# Minibinder designs against a methylated-DNA--protein-cysteine methyltransferase

The target was the methylated-DNA--protein-cysteine methyltransferase of Alkaliphilus serpentinus.

Target sequence: MVINLASTTKGLAFIDFNKDTETFNDTLIKAFPNGIIQSDDTENQIYIKQLQEYFSGTRRSFNLPLDLRGTPFQIKVWKALMEIPFGETVSYKFIAERIENPKGTRAVGMANNKNKIPIIIPCHRVVGSDGRLVGYGGGMEIKRTLLGLEGIKISEVDDRVIV

Starting binder: MKEKIFVQQLFIFPFDPDKGRRYFILPNNRDGRRFYAVSISPFTEEDLKELDEEIRKYFSEEERKQIYALIERLRQ

All structures and binding outcomes here were computed predictions, not laboratory measurements.

## K to N at position 4, V to T at 7, I to V at 12, P to E at 27

The predicted binding outlook was positive against the starting binder, making this design the current lead. On the binder's first strand, T7 kept valine's backbone pairing with target Q38 and added backbone hydrogen bonds to D40 and N44. Threonine suits strands while offering a hydroxyl, so it plausibly fitted this polar stretch. Binder V12 retained target F55 but lost I3, while binder N4 and second-strand E27 made only glancing contacts. No single swap could be credited.

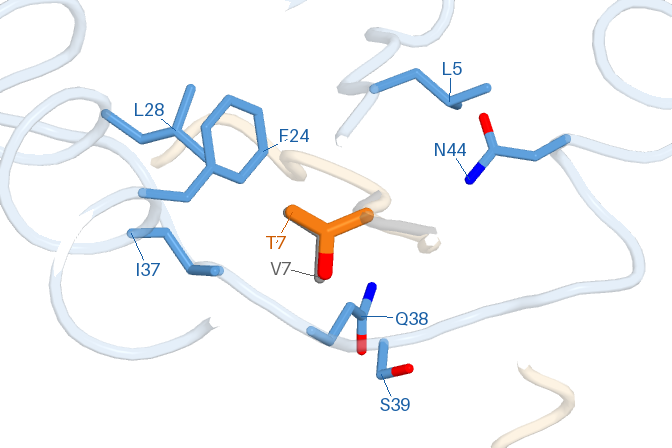
V to T at position 7 near target F24, Q38 and N44, with the old side chain gray, the new one orange and target residues blue. In every panel, a dashed line is a polar contact in that particular model; only those that persist from model to model count as bonds in the text.

## Q to I at position 8, I to M at 25, R to L at 30

This variant was predicted to be affinity-enhancing and became the current lead. Binder I8 kept glutamine's contacts, but its hydrocarbon side chain probably suited target L5 and I48 better. Positions 25 and 30 had lacked steady contacts. Now second-strand M25 reached target Q52, and loop residue L30 rested against target T21, its backbone hydrogen-bonding to S39.

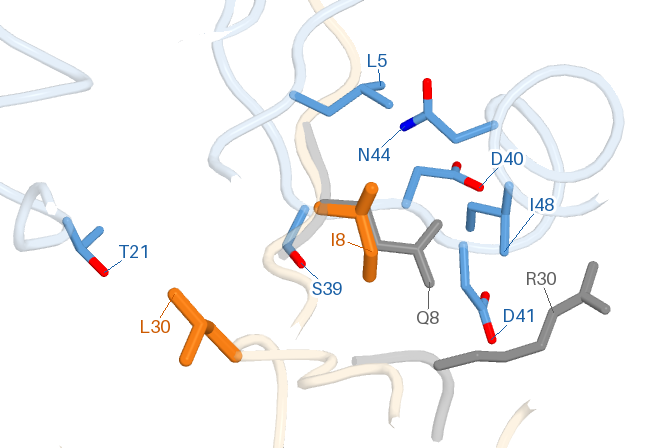
Q to I at position 8 and R to L at 30, with target L5, T21, S39 and I48.

## E to R at position 3, F to K at 6, E to D at 27, Y to F at 36

Compared with the current lead, this was a much weaker predicted binder. Reversing the charge at first-strand position 3 broke a salt bridge with target R69 and put arginine near both R69 and K10, a likely source of repulsion. The shorter binder D27 lost target Q45 and I48. Binder K6 lost target T8, and loop residue F36 had no steady partner.

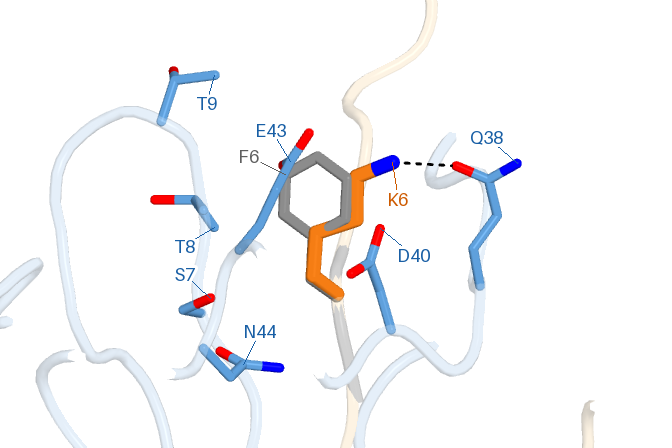
F to K at position 6, with target T8, Q38, D40 and E43.

## F to R at position 6, Y to P at 36, S to P at 41, Y to R at 58

These swaps brought a large predicted affinity loss. Binder R6 gained a salt bridge with target E43, but in the binder's helix, R58 lost tyrosine's contact with target V2 and hydrogen bond to N18. Both new prolines sat in loops and scarcely engaged the target, though they could have restricted the binder's backbone.

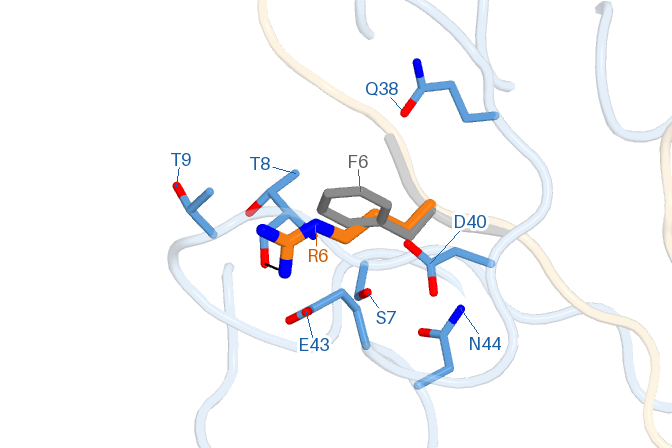
F to R at position 6, with target T8, T9, D40 and E43.

## D to G at position 31

The computed outlook was negative. This loop aspartate had only brushed target S39, and glycine made no steady contact. Neighboring binder L30 also lost its backbone bond to S39, suggesting that glycine loosened the loop.

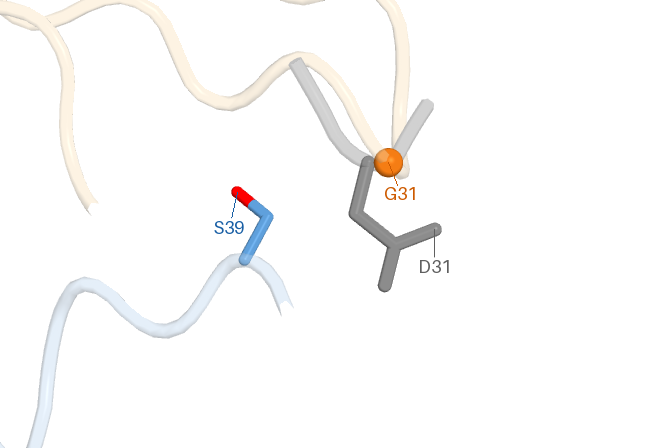
D to G at position 31, with target S39.

## F to R at position 6, Y to P at 36

This pair was modelled as affinity-enhancing and became the current lead. Binder R6 preserved phenylalanine's backbone bonds while adding the salt bridge to target E43 and a hydrogen bond to T8's backbone. Its positive charge plausibly suited the acidic patch of target D40 and E43. Binder P36 settled against target D41, which tyrosine had only grazed. The earlier loss with this pair therefore pointed to the accompanying swaps at 41, 58 or both.

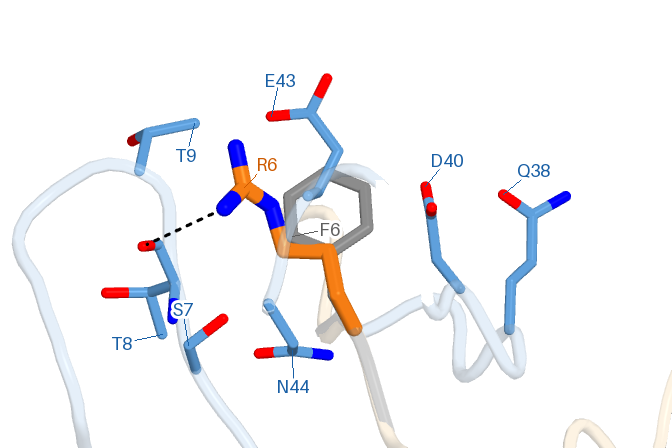
F to R at position 6, with target S7, T8, D40 and E43.

## I to L at position 55

This design was predicted to bind more strongly and became the current lead. Neither side chain at this helix position steadily touched the target. Elsewhere, binder P14 met target F55, and binder F15 formed a backbone bond with that residue. Leucine generally favors helices more than isoleucine does, and may have adjusted the fold to seat this loop.

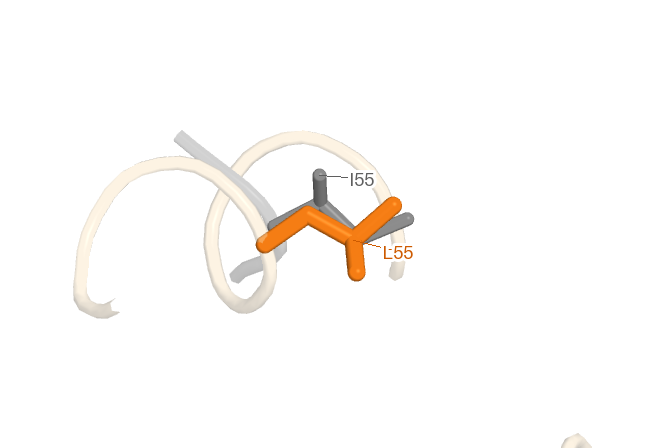
I to L at position 55, with no target residue close enough to draw.

## F to M at position 13, D to S at 52, Y to R at 58

Predicted affinity fell sharply. Binder positions 13, on the first strand, and 52, in the helix, had no steady target contact before or after. Binder R58 only skimmed target V2, where tyrosine had packed. Binder T7 also lost hydrogen bonds to target S39 and N44, hinting at a wider shift.

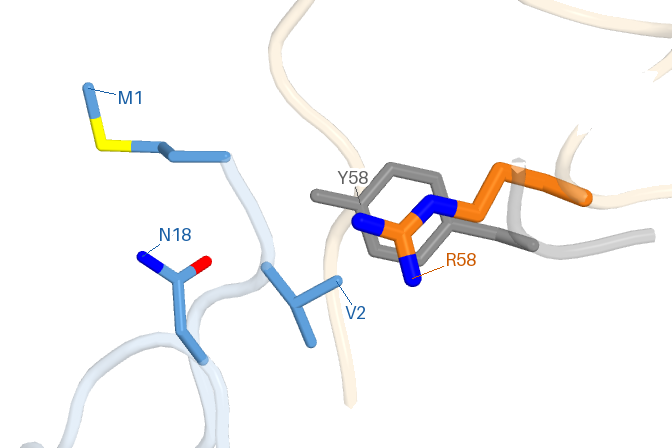
Y to R at position 58, with target M1, V2 and N18.

## L to I at position 10, E to D at 27, D to E at 31

The predicted outlook was strongly negative. First-strand I10 kept its backbone pairing with target I3 but lost leucine's contact with I48. Binder D27 again lost target Q45 and I48 while remaining near the like-charged D41, and binder E31 lost target Q38 and S39. Side-chain length and branching apparently mattered even when chemistry was conserved.

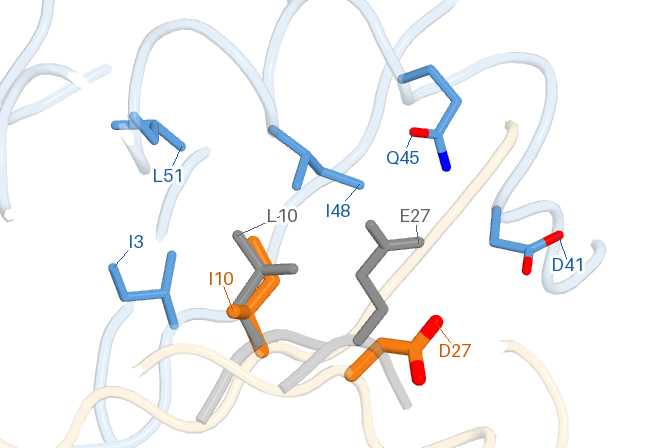
L to I at position 10 and E to D at 27, with target I3, D41, Q45 and I48.

## F to L at position 15, E to L at 54

This variant was computed to be strongly affinity-lowering. Binder F15 had lain against target S56, G57 and L149 and bonded to F55's backbone. Leucine retained none of this, suggesting that the loop needed the broad aromatic ring. Helix position 54 had no steady contact either way, though an indirect effect remained possible.

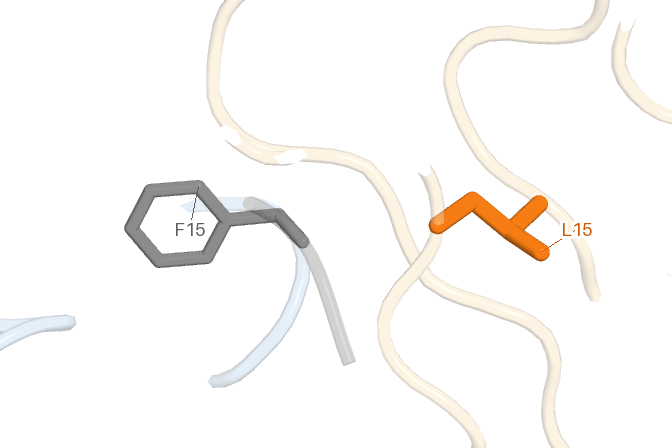
F to L at position 15, with the old binder laid onto the new pose and no target residue close enough to draw.

## N to K at position 4, S to E at 39, Y to R at 58

This design was expected to bind far more weakly than the current lead. Binder K4, like asparagine, made only fleeting contacts. On the binder's third strand, E39 lost serine's contact with target Q52. Binder R58 again gave up target V2, probably because a flexible, charged side chain was a poor match for valine.

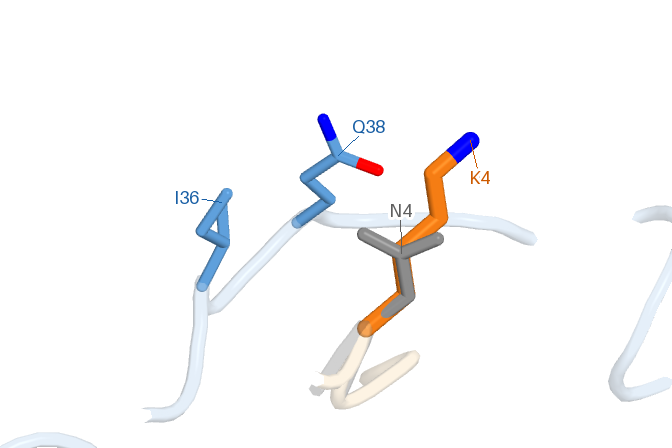
N to K at position 4, with target I36 and Q38.

## R to F at position 6, T to V at 7, E to P at 27

Restoring these starting residues caused a large predicted affinity loss. Binder F6 lost the salt bridge to target E43, V7 lost hydrogen bonds to target S39 and N44, and P27 lost target Q45 and I48. Valine's added nonpolar contacts with target F24 and I37 apparently did not compensate.

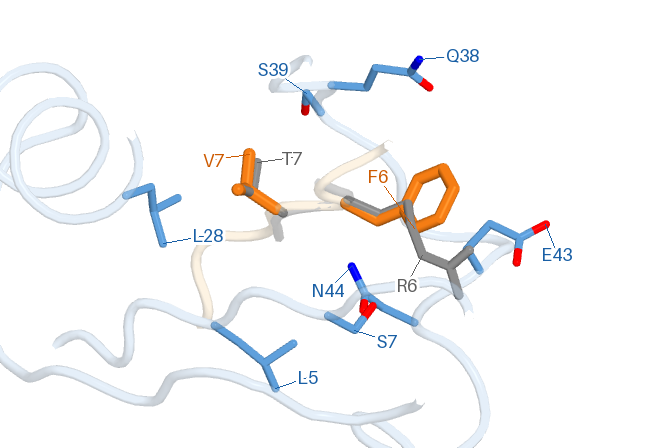
R to F at position 6 and T to V at 7, with target S7, S39, E43 and N44.

## F to R at position 43

The modelled outlook was strongly negative. Neither residue at this loop position steadily contacted the target, so direct contacts did not explain the result. Phenylalanine may have supported the binder's own fold.

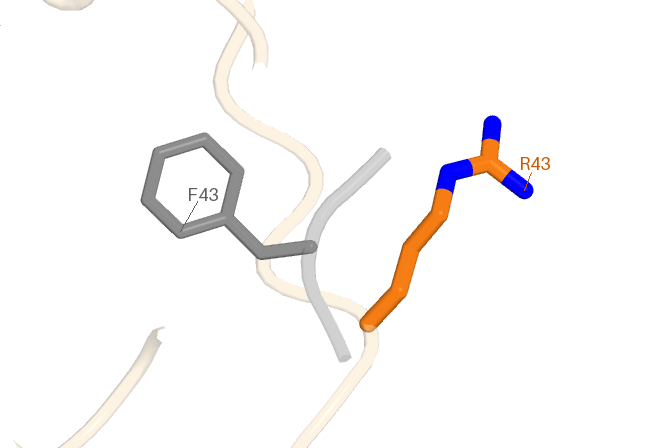
F to R at position 43, with the old binder laid onto the new pose and no target residue close enough to draw.

## L to A at position 26

This swap was predicted to be strongly affinity-lowering. Neither leucine nor alanine at this second-strand position engaged the target, yet binder T7 lost hydrogen bonds to target S39 and N44. The smaller side chain may have left a cavity that unsettled the binder's sheet.

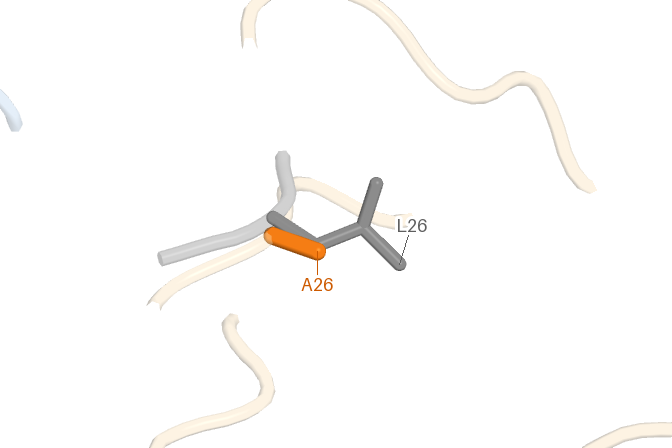
L to A at position 26, with no target residue close enough to draw.

## V to I at position 12, R to L at 21, M to S at 25, E to H at 27

Against the current lead, this was a far weaker predicted binder. Binder I12 lost target I3, and loop residue L21 lost arginine's hydrogen bond to target G57. Binder S25 hydrogen-bonded to target Q52 but no longer reached L51, while H27 traded a bond to target Q45 for one to D41. The new polar contacts seemingly did not offset the losses.

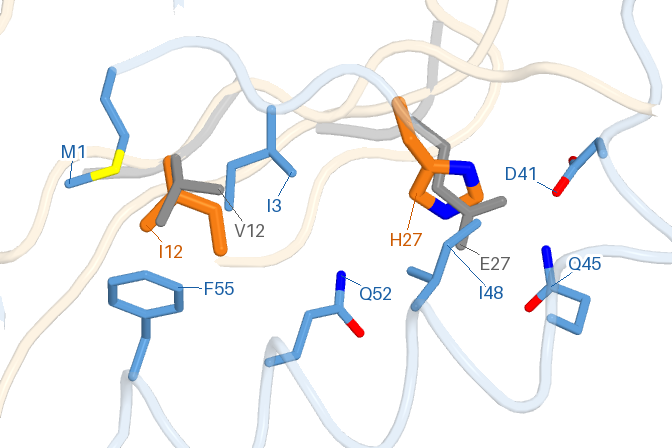
E to H at position 27 and V to I at 12, with target I3, D41, Q45 and F55.

## Q to M at position 9, L to F at 10, F to R at 11, N to G at 29

Predicted affinity dropped steeply, and the binder could not be placed reliably. Previously, binder Q9 had touched target V2, L10 had met I48, F11 had grazed M1 and V2, and loop residue N29 had hydrogen-bonded to D41. Rewriting consecutive first-strand residues may have disrupted strand pairing, but the new contacts were unknown.

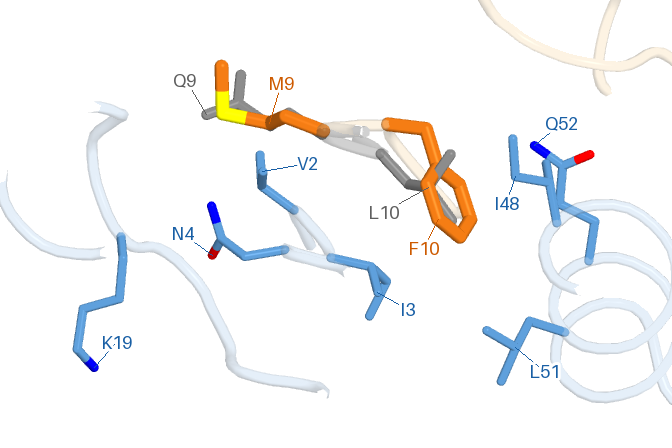
L to F at position 10 and Q to M at 9, with target V2, I3, I48 and L51.

## L to D at position 10, F to Y at 11, P to E at 14

The predicted outlook was strongly negative, again without a trustworthy bound structure. Binder L10 and P14 had contacted target I48 and F55, respectively, while F11 was peripheral. Placing acids against those nonpolar surfaces was probably costly, though the contacts could not confirm it.

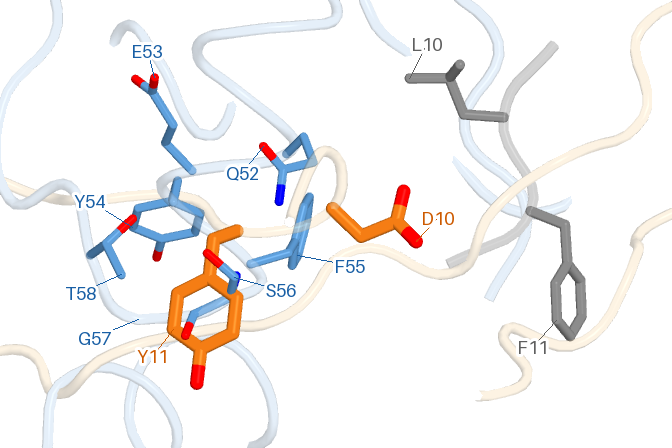
F to Y at position 11 and L to D at 10, with the variant laid onto the earlier design's pose and target Q52, Y54 and F55 drawn.

## The final design and what the target favored

The best design came from I to L at position 55 and also carried the earlier swaps to N4, R6, T7, I8, V12, M25, E27, L30 and P36. It was predicted to bind far better than the starting binder, with a confidently modelled interface.

Final binder: MKENIRTIQLFVFPFDPDKGRRYFMLENNLDGRRFPAVSISPFTEEDLKELDEELRKYFSEEERKQIYALIERLRQ

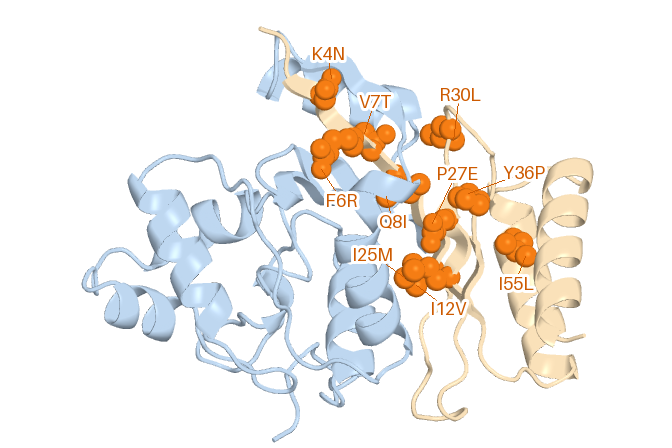
The whole final complex, with the target pale blue, the binder pale orange and side chains that differ from the start as orange spheres.

The predictions favored a binder strand whose backbone paired with target M1 to S7 and N34 to D40. Its polar stretch suited an acid at binder position 3 facing target R69, arginine at 6 facing E43, and threonine at 7 beside S39. Nonpolar binder I5, I8, L10 and V12 covered target F32, L5, I48 and F55. Beyond that strand, the predictions favored aromatic residues at binder positions 15 and 58, long side chains at 25 and 27, and L30 and D31 beside target S39. Most of these preferences were inferred from combined swaps.

The predictions argued against charge reversal at binder position 3, arginine at 58, aspartate at 27 and replacing L10, although none was tested alone. Single swaps gave firmer guidance: they favored leucine at 55 and disfavored glycine at 31, alanine at 26 and arginine at 43.